Biochemist: What is the target, and where does the binder sit?

Structural biologist: It is a bacteriocin immunity protein from Eubacteriales. The site is mostly helical, a hydrophobic surface bordered by charged residues. Every structure and outcome here is computed, not measured.

Biochemist: The target sequence is: MNNSTWKSDPRLHAMDASKIALLASFADELASTPENERMRAFLNLNQKLQKESISFSADEKELLFDVLCESLSPPERQKAEMIRRLAGRLR

The starting minibinder, our first working design, is: KSSIILSLIIFIYIQDFGEAAEEALKEAAEEGVEEERFDYAFYLALKKTGNDDEAEEFKEIFKQQ

The two are predicted to dock like this:
């Protein structure tokens, strides 16, 4: 029921372990980064993934969404569902 | 309190915007926003891809009290 619970969810065993490790490392980085610097960390990782041609497939995003949403409050879940819906309408 | 989990969700989906995501993230980081504003970056990505109606719908959600 907290940030670390999703990392051990058995459903993630079906997903590329290196991508799970990358997300877990990013979550830990955000937790240790002052709030006014987190956007810069977000940008830096986005640029790294683009440079390395690393992306999440539709199936991987669906799996991650299901796992991650279990840790969200109702207002946060509403935002997450909006994000998924709007991104799904693009291409 | 910001939600790290919600930030991860935004991260995995914002990549669907391609180059617009990078431009949106750069703009959000440069506007002197000192708080975690991953929602704002997602809003900008919608605007930069011509999804103005969707961006306004999203903006309503992230500004609600």
């Amino acid at each position: 029921m907290n940030n670390s619970t999703w990392k051990s969810d058995p459903r993630l065993h079906a997903m590329d372990a290196s991508k799970i490790a990358l997300l877990a490392s990013f979550a830990d980085e955000l937790a240790s980064t002052p709030e006014n610097e987190r956007m810069r960390a977000f940008l830096n990782l986005n640029q790294k993934l683009q440079k390395e041609s690393i992306s999440f497939s539709a199936d991987e995003k669906e799996l991650l969404f299901d796992v991650l949403c279990e840790s969200l409050s109702p207002p946060e879940r509403q935002k997450a569902e909006m994000i998924r819906r709007l991104a799904g309408r693009l291409r | 309190k910001s939600s790290i989990i919600l930030s991860l969700i935004i991260f995995i989906y914002i990549q669907d915007f391609g180059e617009a995501a990078e431009e949106a993230l750069k703009e959000a980081a440069e506007e002197g926003v000192e708080e975690e504003r991953f929602d704002y970056a997602f809003y900008l990505a919608l605007k930069k891809t011509g999804n103005d109606d969707e961006a306004e719908e999203f903006k309503e959600i992230f500004k609600q009290q």

How do the binder mutations F11L, L25F and F42W alter the interaction?

Structural biologist: The predicted interaction is diminished. In helix 1, the smaller Leu11 loses target Leu23 and Leu45. Binder Phe25 trades target Leu43 and Asn46 for Met39, and Trp42 loses target Leu86. Any of these could contribute.

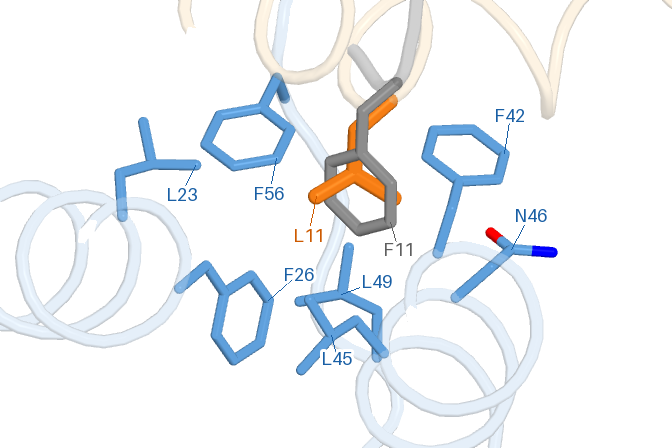
F11L is shown with the old side chain gray, the new one orange, and target residues, including Leu23, Phe26 and Leu45, blue. Throughout, dashed lines are the polar contacts of just the one model drawn; only those that persist from model to model count as bonds in the text.

Biochemist: Q15S, E34Y and F42Y: good or bad for binding?

Structural biologist: Neither; predicted binding holds steady. Binder position 15 only grazes the target, and loop position 34 has no lasting contact. Tyr42 keeps target Ile83 but loses Leu86.

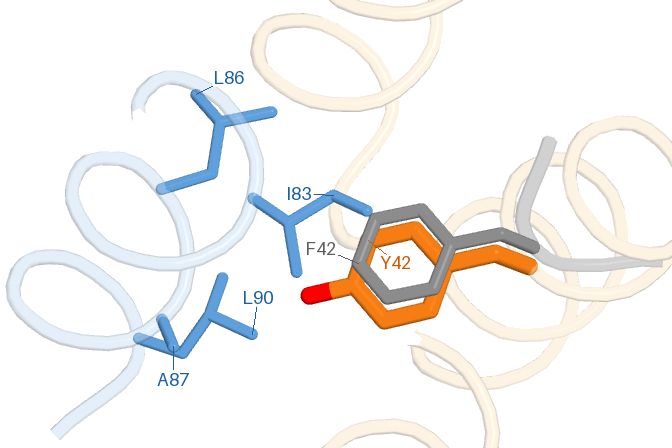
F42Y is shown with target Ile83 and Leu86.

Biochemist: Does the mutant with D16S, F17D and L25R improve on the working design?

Structural biologist: No, modelled binding declines. Ser16 loses the salt bridge to target Lys61, Asp17 leaves target Leu90, and Arg25 puts a charge against target Phe42 and Leu43. Each is a plausible cost.

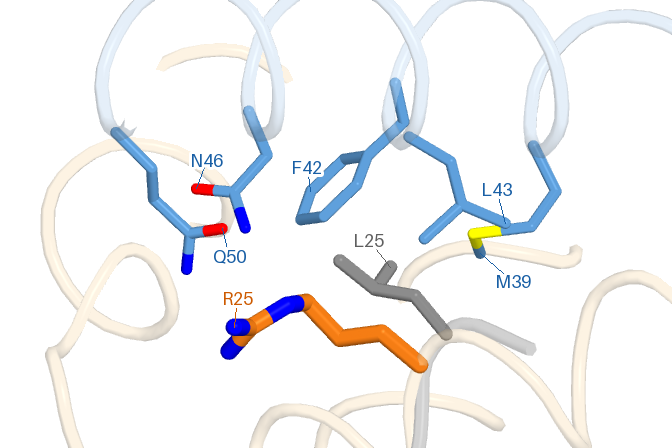
L25R is shown with target Phe42, Leu43 and Asn46.

Biochemist: What does F58M do to the interaction?

Structural biologist: It leaves the predicted interaction unaltered. In helix 4, methionine loses target Met82 but still covers Ile83 and Leu86, which may suffice.

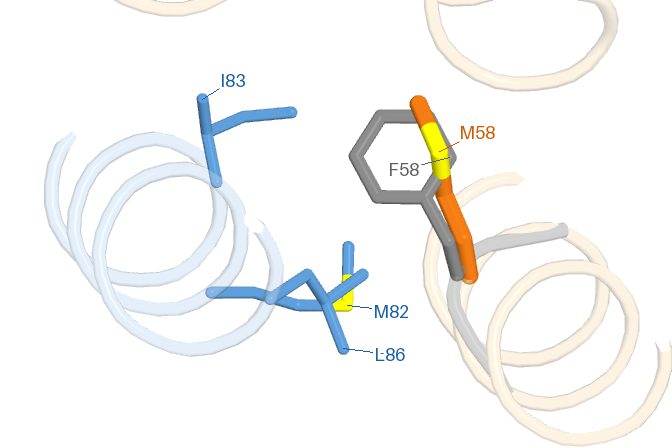
F58M is shown with target Met82, Ile83 and Leu86.

Biochemist: Is I4G helpful or harmful?

Structural biologist: Neither; computed binding holds. Glycine gives up packing against target Ala27, Leu30 and Ala31, so that contact at the start of helix 1 seems dispensable.

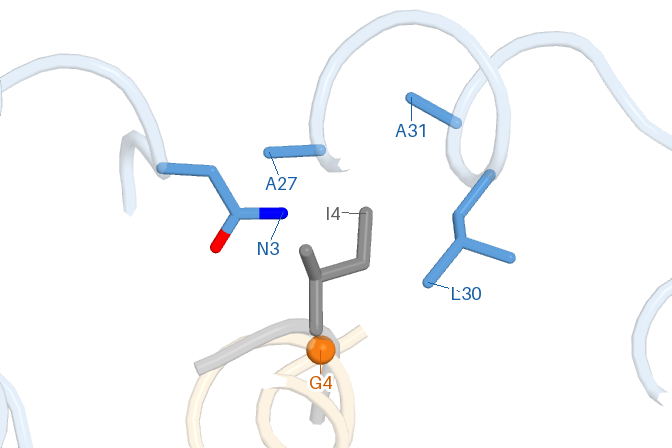
I4G is shown with target Ala27, Leu30 and Ala31.

Biochemist: Do Y13D and E34D improve binding?

Structural biologist: No, it is predicted to decline. Binder Tyr13 lies against target Lys61, Phe65, Ile83, Arg84 and Ala87; aspartate keeps only Ile83 and Ala87. Position 34 stays clear of the target, making the lost ring the likelier cause.

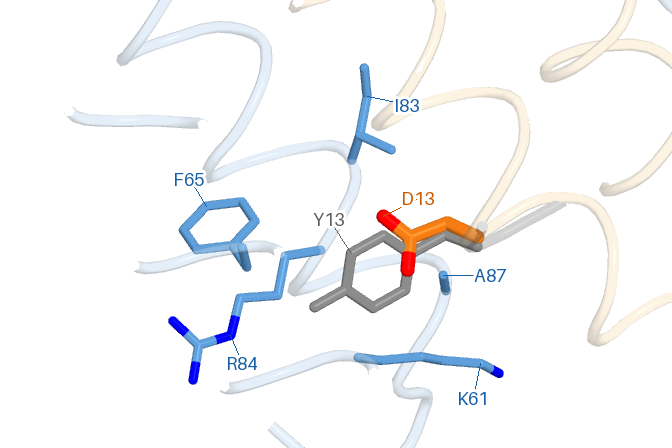
Y13D is shown with target Lys61, Phe65 and Arg84.

Biochemist: How do F17Y, E34M and F42Y affect the interaction?

Structural biologist: The modelled interaction weakens. Tyr17 retains target Leu90, Met34 brushes target Glu35, and Tyr42 again loses target Leu86. F42Y also appears in a neutral mutant, so perhaps the hydroxyl at 17 suits its hydrophobic neighbour poorly, but nothing isolates it.

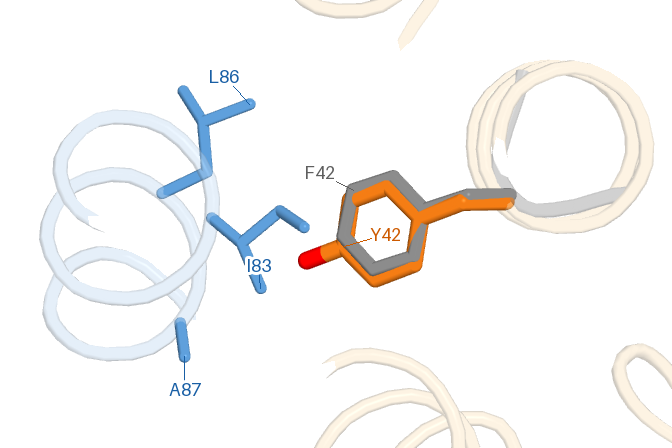
F42Y is shown with target Ile83, Leu86 and Ala87.

Biochemist: L25I: good idea or bad?

Structural biologist: Good; predicted affinity rises, and this becomes the working design. In helix 2, isoleucine meets the same target residues, Phe42, Leu43 and Asn46, while binder Gln15 gains target Leu49. Its different branching may fit better, though the contacts don't settle why.

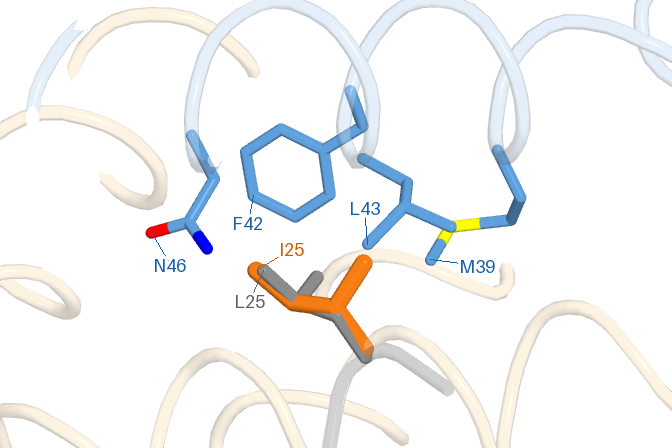
L25I is shown with target Phe42, Leu43 and Asn46.

Biochemist: Against that working design, do L6E and F62L improve binding?

Structural biologist: No, predicted binding is on a par. Glu6 forms a salt bridge with target Lys79 but approaches the like-charged Glu76, and Leu62 largely withdraws from target Lys79 and Ile83. Gains and losses may cancel.

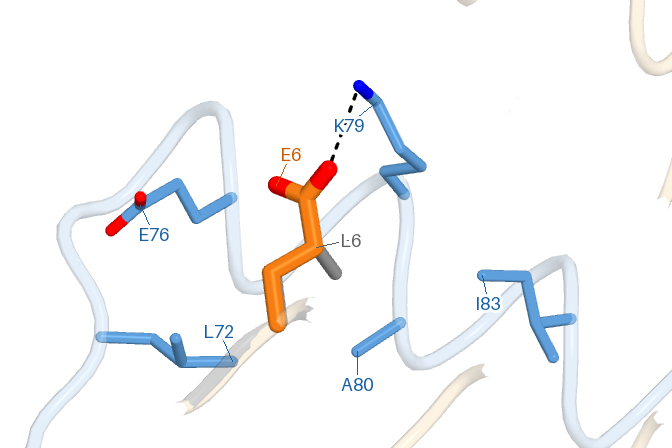
L6E is shown with target Glu76, Lys79 and Ala80.

Biochemist: How do N51M and I61F change the interaction?

Structural biologist: The predicted interaction is enhanced, and both are kept. Met51, in a loop, adds target Arg89 to its Leu90 contact. Phe61, in helix 4, extends from target Met82 to Gln78 and Lys79. Broader nonpolar packing from either could explain it.

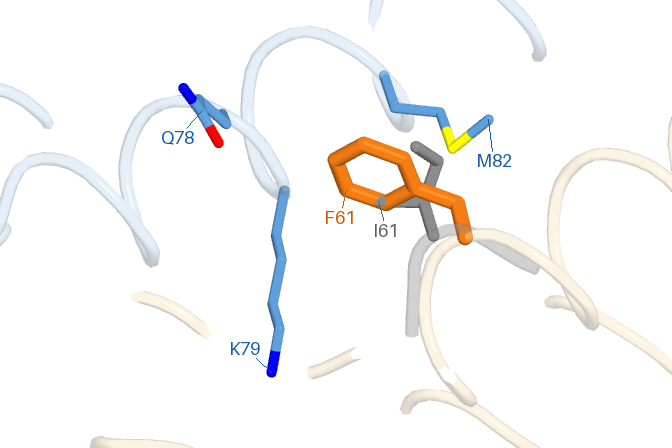
I61F is shown with target Gln78, Lys79 and Met82.

Biochemist: Are S7K, A29V and F58M good or bad together?

Structural biologist: Good; expected affinity rises, and all three carry forward. Lys7 rests on target Leu30, despite the nearby positive Arg38. Val29 reaches target Arg40 as well as Met39. Met58 touches target Met82, Ile83 and Leu86, where phenylalanine in the working design meets only Leu86. F58M alone is neutral in the starting design, so the credit stays unassigned.

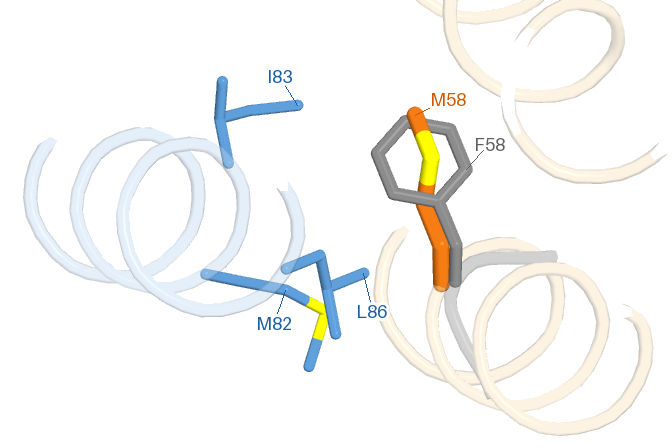
F58M is shown with target Met82, Ile83 and Leu86.

Biochemist: Do E36D and E54D improve on this working design?

Structural biologist: No, modelled binding is comparable. Asp36 gains a salt bridge to target Arg38 but remains near the negative Glu35 there. Asp54 preserves the bridge to target Arg89.

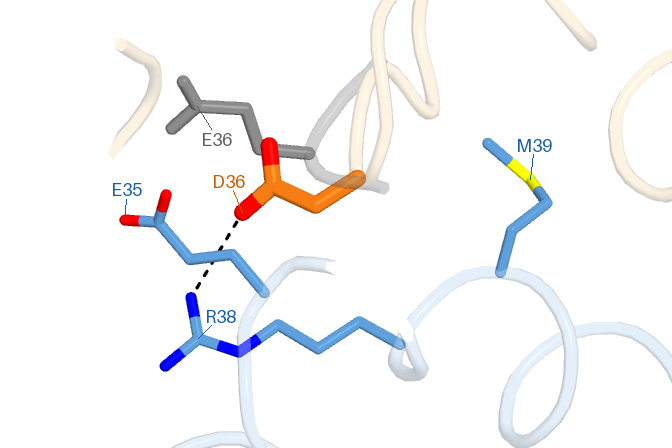
E36D is shown with target Glu35 and Arg38.

Biochemist: What is the effect of V29K?

Structural biologist: The predicted interaction is about the same. Lysine still lies against target Met39 and Arg40; its carbon chain may replace valine's packing well enough to tolerate the neighbouring positive charge.

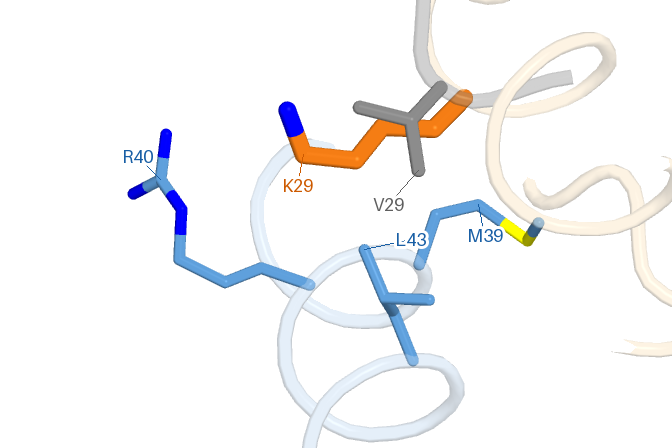
V29K is shown with target Met39 and Arg40.

Biochemist: I14F: good idea or bad?

Structural biologist: Bad; computed binding drops. Both side chains contact target Phe42, but binder Phe11 now loses target Asn46, and Gln15 shifts from target Asn46 and Leu49 toward Ile54 and Ser55. The larger ring probably crowds its neighbours.

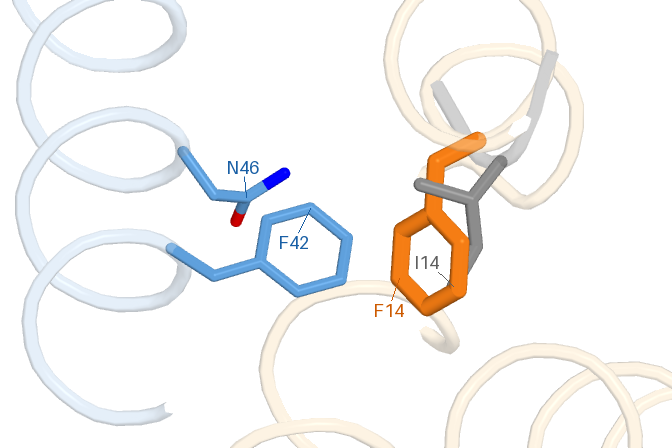
I14F is shown with target Phe42 and Asn46.

Biochemist: Does the mutant with E54D, M58F and K59R bind better?

Structural biologist: No, it is predicted to bind similarly. Asp54 still pairs with target Arg89, Phe58 keeps target Met82 and Leu86 while losing Ile83, and position 59 remains outside the interface.

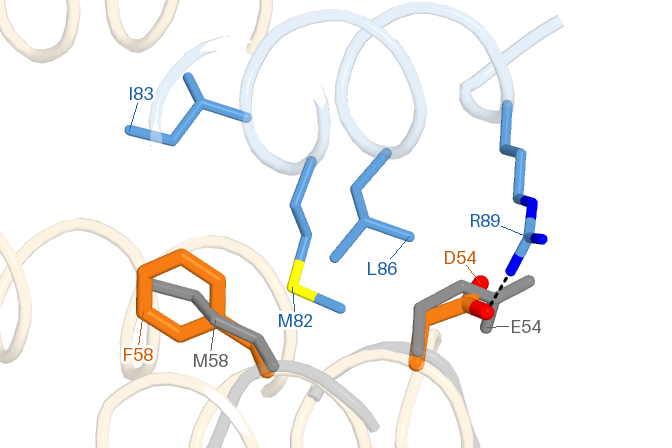
M58F and E54D are shown with target Met82, Ile83, Leu86 and Arg89.

Biochemist: How do E36D, E60D and Q65N alter the interaction?

Structural biologist: They leave it essentially unchanged in the prediction. Asp36 again pairs with target Arg38, position 60 makes no stable contact, and the shorter Asn65 only skims target Lys79.

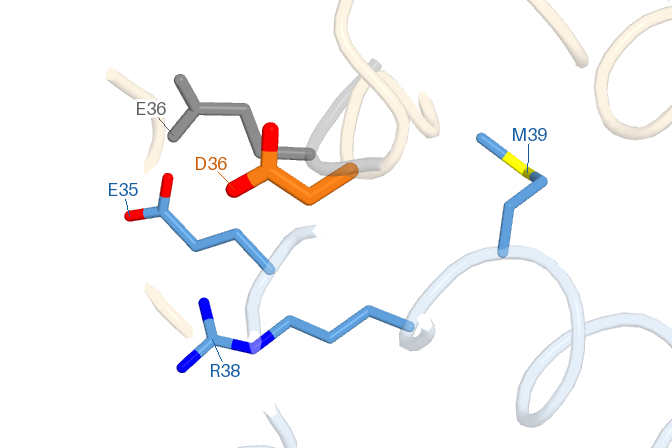
E36D is shown with target Glu35, Arg38 and Met39.

Biochemist: Which design is best overall?

Structural biologist: The one carrying S7K, L25I, A29V, N51M, F58M and I61F. It is predicted to bind far better than the start, with a confidently modelled interface.

Its sequence is: KSSIILKLIIFIYIQDFGEAAEEAIKEAVEEGVEEERFDYAFYLALKKTGMDDEAEEMKEFFKQQ

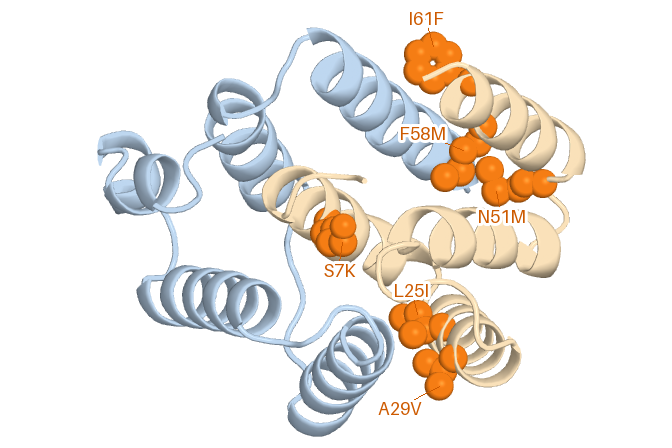
The final complex has the target in pale blue and the binder in pale orange, with side chains that differ from the start as orange spheres.

Biochemist: What does this target want from a binder?

Structural biologist: The predictions favor a hydrophobic face on binder helix 1. Ile5, Leu8 and Ile9 gather around target Leu68, aromatic Phe11 sits among target Phe26, Phe42 and Leu45, and Tyr13 spans target Phe65 and Ile83. Nonpolar Phe17 covers target Leu90, while acidic Asp16 pairs with target Lys61. Support for these comes from contacts or combined mutations.

Single mutations speak more clearly around target Phe42, where shape seems to matter: isoleucine is favored over leucine at binder position 25 and over phenylalanine at 14. Along the target stretch from Gln78 to Leu90, the predictions favor broad packing from binder Met51 and Phe61, taken together, and accept methionine or phenylalanine at 58 and either acid at 54.

They disfavor a bulky ring at 14, and combinations that shrink Phe11 or put charges at binder positions 13, 17 or 25. Extra salt bridges at the rim, in the combinations tried, bring no predicted gain.